Side-chain substitutions in a minibinder against a NIPSNAP domain protein

The target is a NIPSNAP domain-containing protein from Pseudomonadota, possibly a single domain of the full protein. Its binding site is mostly helical, with some strand and loop residues, and mixes nonpolar side chains with charged ones.

Target sequence: MIVEERMYVLHTEVNIADYMAIYTSEGLPLQREILGGFLGYFTTEIGTQNQLVHFWAYADLEERRKRREKLAAQPGWQACLVKIRPMIMTMENRILVPTAFSPWPGAAPSLAAGSGQA

Starting binder, 72 residues long: MELFLSFKEVLIAALESGDLTPRQRDAAAEQLVELINAYLEYKARRGGGGDDDDEEEEEEMDRKIAEMFEYA

A model of the two together, with the target as the first chain:
């Protein structure tokens, strides 16, 4: 199992509430349904301002590729991105491997201790 | 081809709606130009002669378009 962390910083003149209004009504329902592994979506309270951090689980990188292709094909998702993508100043991601002691709902990397060793 | 047509329709509808901010409109117009250029590149490769397999070129165009939305 892998976890993708995505980190967006919105432009300083963008109100984060405007982004959230569009995203929650037009984008999030499609994204949750199609990606399937929604884990959480956060704003930064202390640190980088106007930042969003969110996490998605996949079985592996091939499943991630297939699900993201399916999402990209949705006209509703495309319409949402037309509106929200210009609000994003920077976008970064990381692919994480949970440790065996992660309190992960439904995720059990226990098949291999320390990143895939049996 | 399906992704190209779908995204083209979405971008044109958004640009015609009058609901976009200036930033959103400029970005949508830029994305539409990029989409058209990807299509023209696909058409140019498809018209290259020989027994080329158009299915591979079409998949590459769709992959490129999908990346335009997932990679900034």
């Amino acid at each position: 199992m892998i976890v993708e962390e995505r980190m967006y910083v919105l432009h300083t003149e963008v109100n984060i509430a405007d982004y959230m209004a569009i995203y929650t009504s037009e984008g999030l329902p499609l994204q949750r349904e199609i990606l399937g592994g929604f884990l959480g979506y956060f704003t930064t309270e202390i640190g980088t301002q106007n930042q969003l951090v969110h996490f998605w689980a996949y079985a592996d990188l091939e499943e991630r590729r297939k699900r993201r292709e399916k999402l990209a094909a949705q006209p509703g998702w495309q319409a949402c991105l037309v509106k929200i993508r210009p609000m994003i100043m920077t976008m970064e991601n990381r692919i994480l491997v949970p440790t065996a002691f992660s309190p992960w709902p439904g995720a059990a990397p226990s098949l291999a201790a320390g990143s895939g060793q049996a | 081809m399906e992704l190209f047509l779908s995204f083209k329709e979405v971008l044109i509808a958004a640009l015609e709606s009058g609901d976009l901010t200036p930033r959103q409109r400029d970005a949508a117009a830029e994305q539409l130009v990029e989409l058209i250029n990807a299509y023209l590149e696909y058409k140019a490769r498809r018209g290259g002669g020989g027994d080329d397999d158009d299915e591979e070129e079409e998949e590459e165009m769709d992959r490129k378009i999908a990346e335009m939305f997932e990679y900034a």

All structures and binding outcomes here are a model's predictions, and none has been measured.

At the start, the binder's first helix lies against target P75, Q78, A79 and V82. Its second helix meets target H11, E13, K83 and P86, while its third helix and tail reach target Q78, L81 and R68. Each variant is made from the best design so far and compared with it. Substituted positions always belong to the binder.

1. What follows from S to T at position 6 with V to W at position 10? In the first helix, S6 hydrogen-bonds to target Q78, and V10 rests against target P75, Q78 and A79. Result: Predicted binding is greatly reduced, and the starting design stays. The variant has no reliable placement on the target. Tryptophan may be too bulky for the valine's space, though the two substitutions cannot be separated.

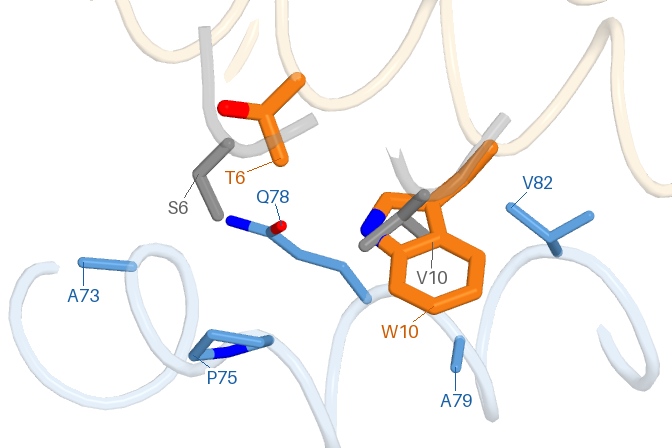
V to W at position 10 and S to T at position 6 near target P75, Q78 and A79, with old side chains gray, new ones orange and target residues blue. Only one of the repeated predictions is pictured each time, with dashes for its possible hydrogen bonds; the discussion ignores those that don't recur across predictions.

2. How does the binder fare with V to I at position 10, R to L at position 23 and Q to K at position 24? V10 sits by target P75, Q78 and A79. In the second helix, R23 forms a salt bridge with target E13, and Q24 hydrogen-bonds to the backbone of target K83. Result: It ranks far lower and is set aside. Its pose is too uncertain to read. Leucine cannot keep the salt bridge, and lysine brings like charge near target K83, so either could contribute, as could the larger residue at 10.

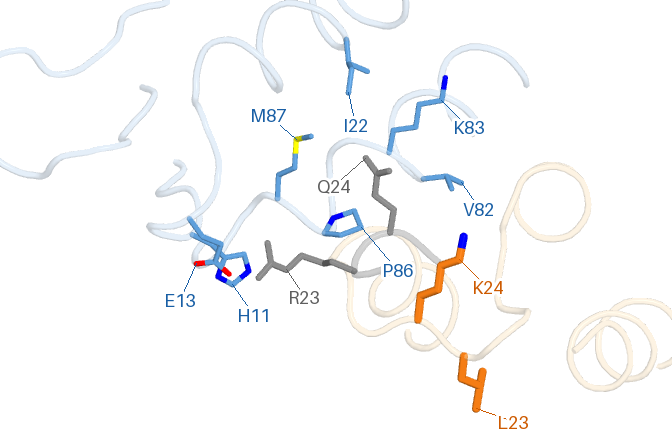
R to L at position 23 and Q to K at position 24, overlaid on the earlier pose, with target E13, K83 and P86.

3. What is the effect of Q to V at position 31 and M to E at position 68? The old residues, in the second and third helices, only graze target R85. Result: Predicted binding is essentially unchanged, and neither is kept. E68 forms a salt bridge with target R85, V31 makes no lasting contact, and binder F69 shifts from target L81 to R85. An exposed charge pair may gain little over contact with water.

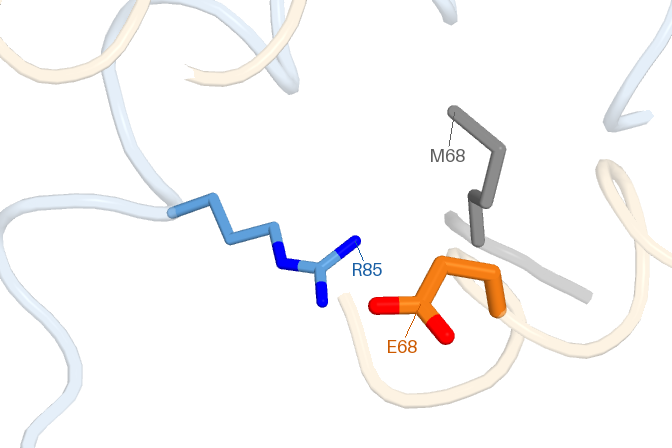
M to E at position 68, with target R85.

4. What happens with F to N at position 7, M to L at position 68 and F to L at position 69? F7 lies against target Q78 and bonds to it through the backbone, M68 brushes target R85, and F69 contacts target Q78 and L81. Result: The variant ranks lower and is dropped. With no dependable pose, contacts cannot show which substitution is responsible.

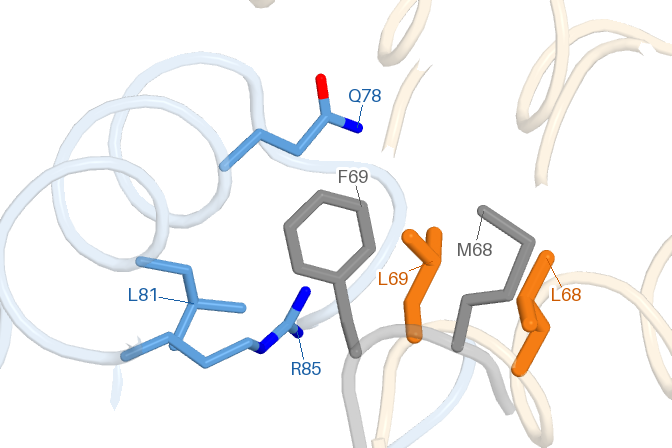
F to L at position 69 and M to L at position 68, with target Q78, L81 and R85.

5. How do S to L at position 6, R to W at position 23 and M to Q at position 68 perform together? S6 bonds to target Q78, R23 touches target H11 and P86 and pairs with E13, and M68 skims target R85. Result: The starting design stays, with predicted binding about unchanged. L6 covers target A73, P75 and Q78, W23 lies on target P86 and M87, and Q68 remains marginal. New nonpolar contact may offset the lost salt bridge and binder Q24's lost hold on target K83.

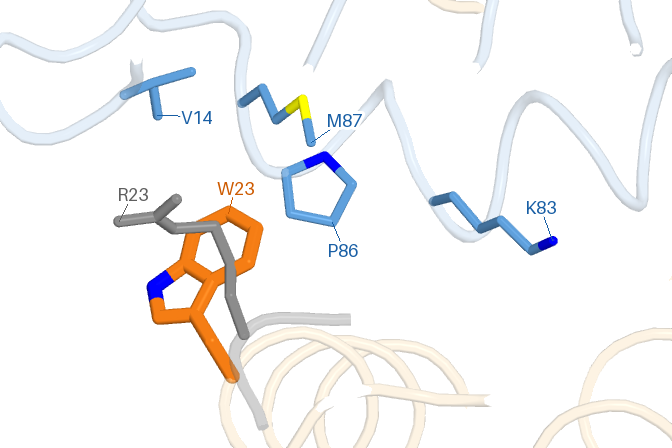
R to W at position 23, with the old binder overlaid on the new pose beside target K83, P86 and M87.

6. What does L to D at position 20 do alone? This loop leucine makes only glancing contact with target K83. Result: Predicted binding is sharply reduced, so leucine stays. No trustworthy pose emerges, although aspartate might have paired with the lysine. The leucine may help hold the binder's first two helices in place, a role its target contacts would not reveal.

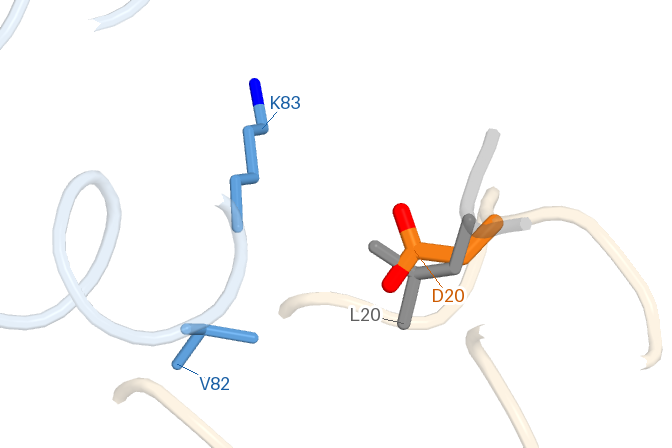
L to D at position 20, overlaid on the earlier pose, with target V82 and K83.

7. What comes of F to Y at position 69? The phenylalanine, in the third helix, leans on target Q78 and L81. Result: Predicted binding is practically unchanged, and tyrosine is not adopted. Y69 keeps target L81 and trades Q78 for R85. Its hydroxyl finds no hydrogen bond on the target, which may be why it adds nothing.

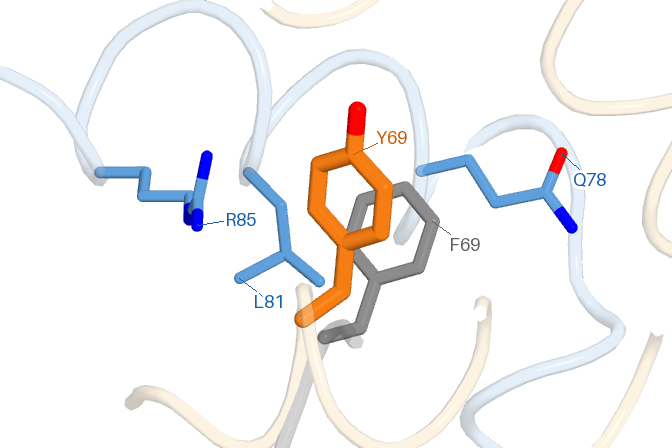
F to Y at position 69, with target Q78, L81 and R85.

8. What comes of F to L at position 69, which replaces the same ring on target Q78 and L81? Result: Predicted binding is greatly improved, and this becomes the best design so far. L69 retains those partners and also reaches target A72. A smaller, branched side chain probably seats against the target better than a ring. The decline in variant 4 therefore seems to stem from its other substitutions or from the combination.

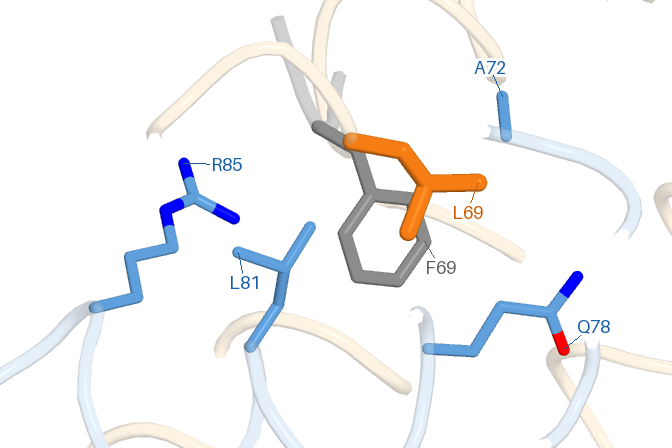
F to L at position 69, with target A72, Q78, L81 and R85.

9. How does the design respond to L to I at position 20, E to N at position 70 and A to Q at position 72? L20 now touches target V82. In the tail, E70 forms salt bridges with target R6, R64 and R68, while binder A72 rests on target W77 and makes backbone hydrogen bonds to target Y8 and Q31. Result: It ranks lower, and none is retained. N70 only brushes target R6 and R68, Q72 lacks the bond to target Q31, and neither I20 nor binder L11 holds target V82. Lost charge pairing is a plausible cause, but it is not isolated.

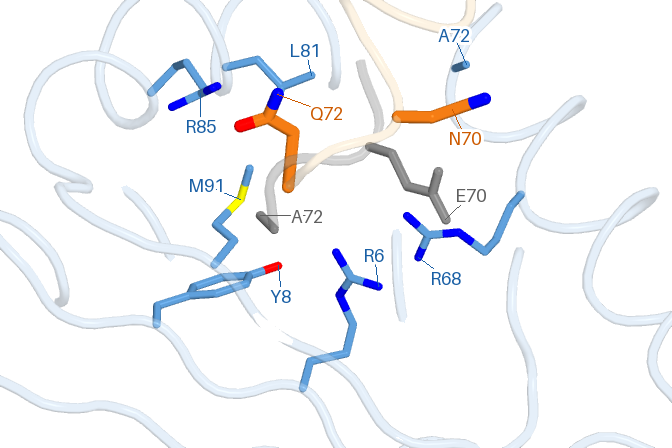
A to Q at position 72 and E to N at position 70, with target R6, Y8 and R68.

10. What follows from V to T at position 10 and E to A at position 34? V10 contacts target P75, Q78 and A79, while E34, in the second helix, has no consistent target partner. Result: The variant ranks far lower and is discarded. T10 hydrogen-bonds to target Q78 but leaves P75, and binder L11 loses target V82. This patch may prefer a wholly nonpolar side chain, though A34, which stays off the target, could also matter.

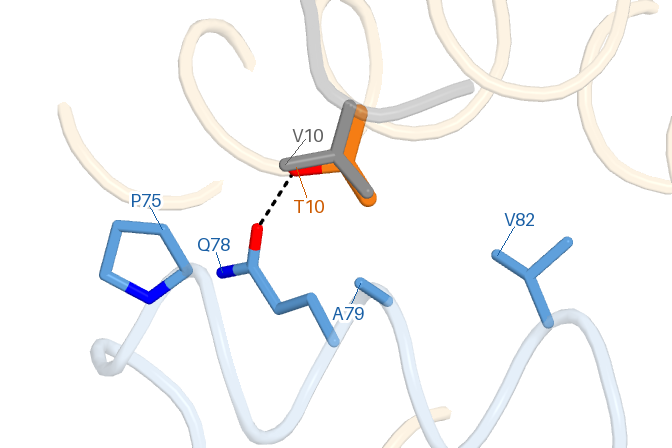
V to T at position 10, with target P75, Q78, A79 and V82.

11. What is the effect of E to Y at position 70? The glutamate pairs with target R6, R64 and R68, but also lies near the like-charged target E4. Result: Predicted binding is roughly unchanged, and E70 stays. Y70 hydrogen-bonds to target R64 and N93 and lies along R68. These contacts, with relief of the repulsion, may compensate for the salt bridges.

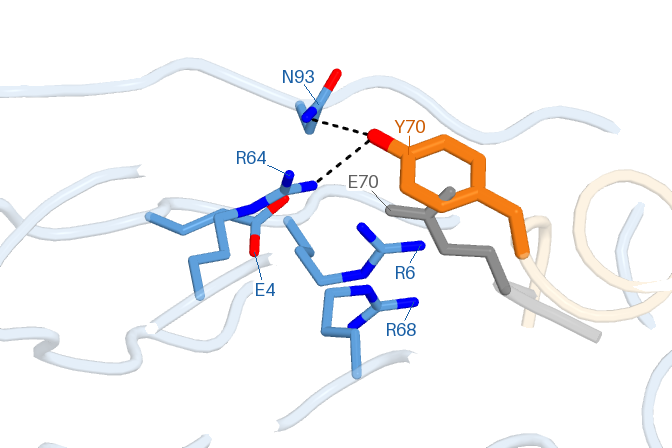
E to Y at position 70, with target E4, R6, R64, R68 and N93.

12. What does Y to F at position 71 do? This tail tyrosine rests against target R85. Result: With predicted binding about unchanged, tyrosine is retained. F71 makes only faint contact with target R6, Y8, L81 and I88. The hydroxyl appears to contribute little.

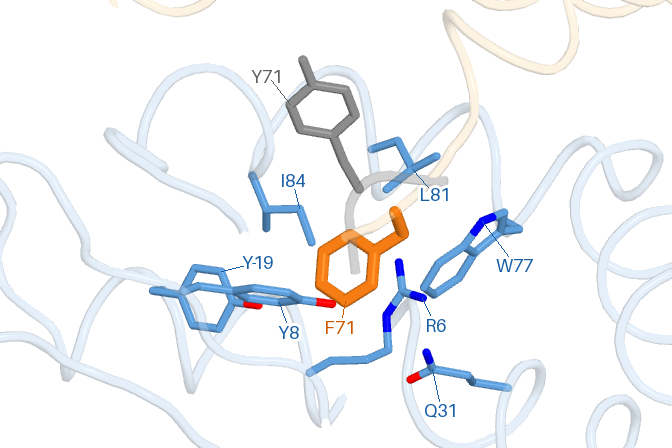
Y to F at position 71, with target R6, Y8 and L81.

13. How do A to S at position 27 and E to D at position 70 fare? A27, in the second helix, sits on target P86, and E70 pairs with target R6, R64 and R68. Result: The variant ranks higher, and both are carried forward. S27 still touches target P86. D70 keeps the salt bridges to target R6 and R68 and the backbone bond to R6, gives up R64, and is no longer close to E4. The shorter acid may preserve attraction with less repulsion, although serine could share the credit.

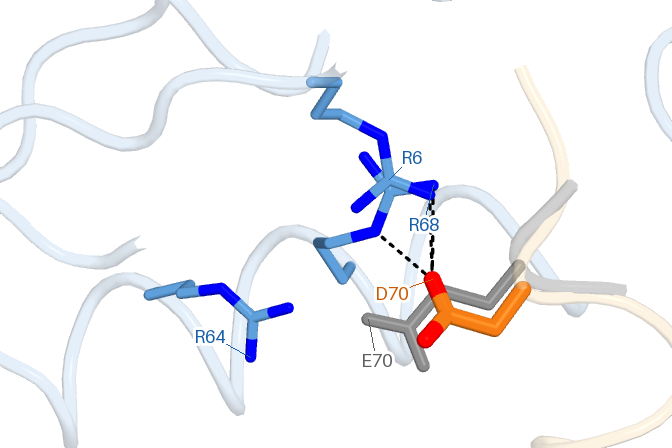
E to D at position 70, with target R6, R64 and R68.

14. What happens with L to R at position 40 and M to E at position 68? L40, in the second helix, has no regular target contact, and M68 now makes a backbone hydrogen bond to target R85. Result: Predicted binding is strongly reduced, and both are dropped. E68 forms a salt bridge with target R85, but binder E34 loses the one it had acquired there, and binder L69 leaves target Q78. The acids may compete, or R40, still off the target, may disturb the binder's fold. Since E68 is tolerated in variant 3, it cannot simply be blamed.

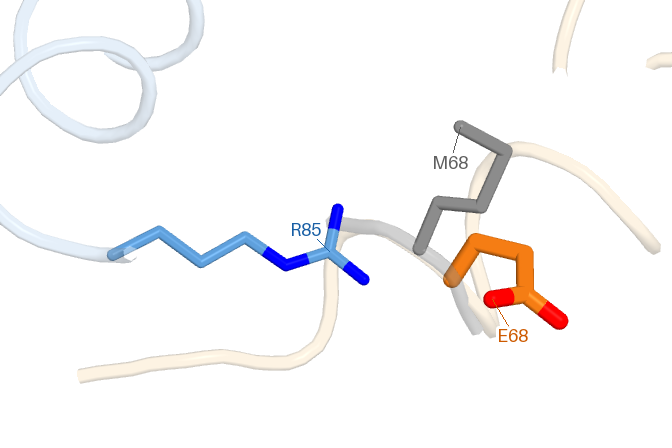
M to E at position 68, with target R85.

15. What does V to M at position 10 do alone? The valine lies against target P75, Q78 and A79. Result: The design ranks far lower, so valine remains. M10 trades target P75 for V82, binder L11 loses V82, and binder F7 loses its backbone bond to target Q78. The longer chain probably displaces its neighbours, consistent with a snug site that suits valine.

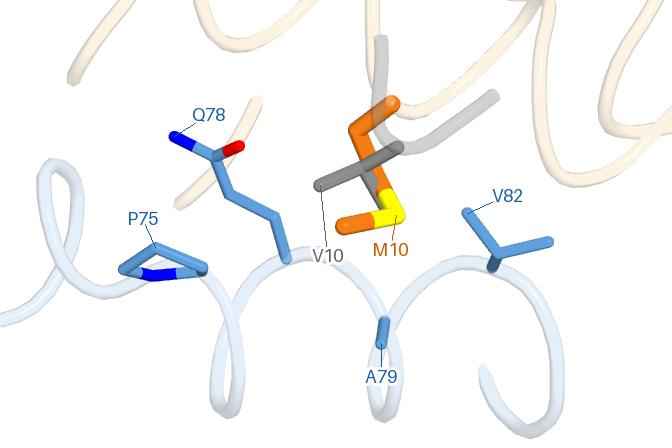
V to M at position 10, with target P75, Q78, A79 and V82.

16. What comes of S to L at position 6, F to N at position 7 and R to K at position 23? S6 and F7 engage target Q78, while R23 pairs with target E13 and lies against E13 and P86. Result: Predicted binding is reduced, and the variant is set aside. L6 contacts target A73, P75 and Q78, and N7 adds a hydrogen bond to Q78. K23 keeps the salt bridge without the packing. Because L6 is tolerated in variant 5, losing the ring or the arginine seems the likelier cause.

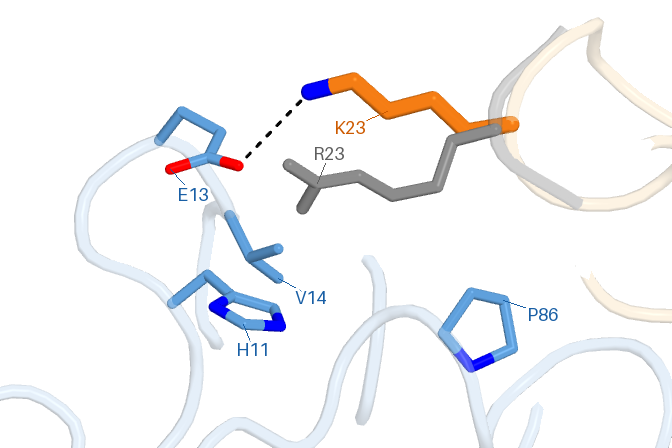
R to K at position 23, with target H11, E13 and P86.

17. How does the binder respond to A to V at position 14, A to I at position 38 and A to I at position 66? There is one alanine from each helix: A14 just reaches target V82, and the others have no stable target contact. Result: Predicted binding is improved, and all three enter the best design so far. V14 fits against target A79, V82 and K83, I66 meets target E69, and I38 stays off the interface. Binder F7 and Q31 also gain contact with target V82, though some contacts elsewhere lapse. Fuller nonpolar packing is a likely reason, but no single substitution can be credited.

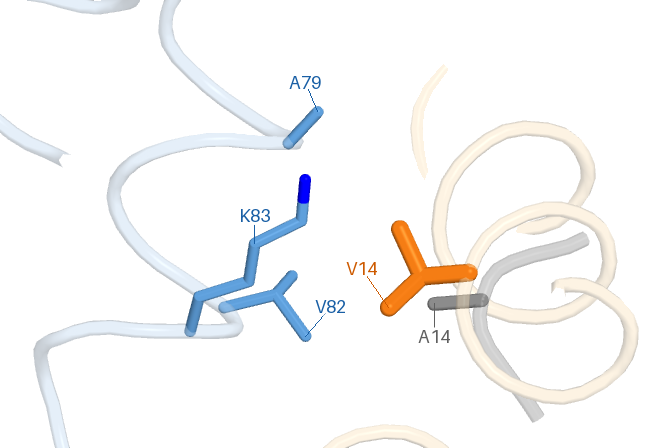
A to V at position 14, with target A79, V82 and K83.

18. What follows from S to Q at position 6 and V to L at position 14? S6 bonds to target Q78, and V14 touches target A79, V82 and K83. Result: Predicted binding is nearly unchanged, and neither is taken up. Q6 keeps the bond, adds one to the backbone of target A73 and touches P75, while L14 loses target K83. Gains and losses may cancel, or both positions may simply be permissive.

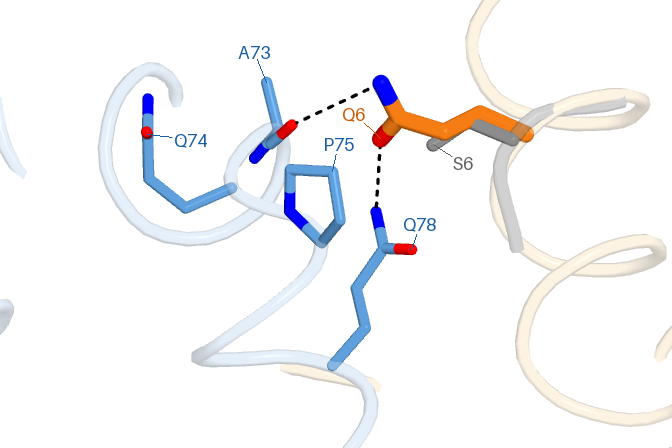
S to Q at position 6, with target A73, P75 and Q78.

19. What is the effect of F to S at position 7 and L to K at position 20? F7 now spans target Q78 and V82, and L20 grazes target K83. Result: The variant ranks far lower and is not kept. S7 hydrogen-bonds to target Q78, and K20 still only skims K83. Along the first helix, binder S6, L11 and V14 lose target Q78, V82 and A79, respectively. Both old side chains may brace this helix, though their effects are not separated.

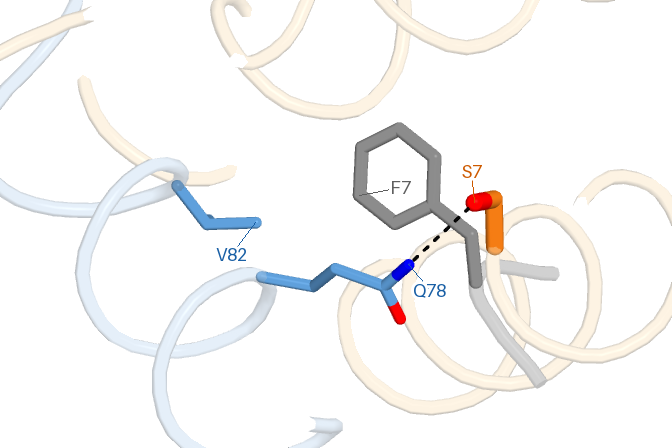
F to S at position 7, with target Q78 and V82.

The best design overall is variant 17, which ranks far higher than the start and has a confidently predicted interface. It differs from the start by V14, S27, I38, I66, L69 and D70.

Final sequence: MELFLSFKEVLIAVLESGDLTPRQRDSAAEQLVELINIYLEYKARRGGGGDDDDEEEEEEMDRKIIEMLDYA

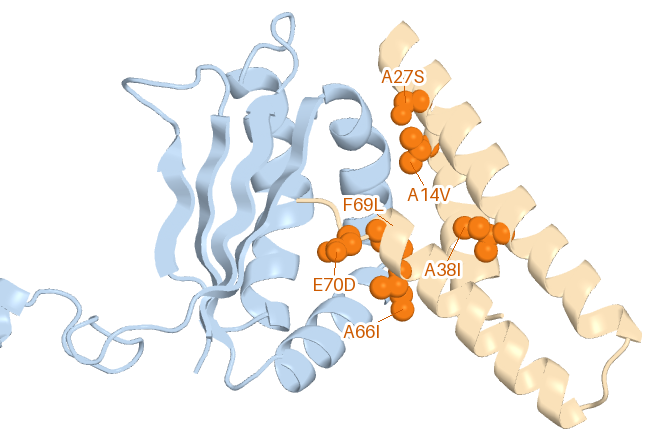
The whole final complex, with the target pale blue, the binder pale orange and side chains that differ from the start as orange spheres.

The predictions favor closely fitted nonpolar side chains along the target surface from P75 to K83. The clearest evidence supports leucine over an aromatic ring at binder position 69 and valine at position 10, where every variant with a larger or more polar residue ranks far lower. With less certainty, they favor phenylalanine at 7, valine or leucine at 14, and keeping binder L11 against target V82.

Around this core, the favored design matches charges: binder R23 with target E13, binder E34 with target R85, and binder D70 with target R6 and R68. Charge at 70 is not essential, since tyrosine does about as well as glutamate. The binder's terminal alanine sits against target W77, while positions 6 and 71 allow some variation.

The predictions argue against a charged residue in place of binder L20, and against giving up nonpolar packing at 7 or 10 for an extra hydrogen bond. An added acid at 68 brings no predicted gain in either combination tried, even though it forms a salt bridge.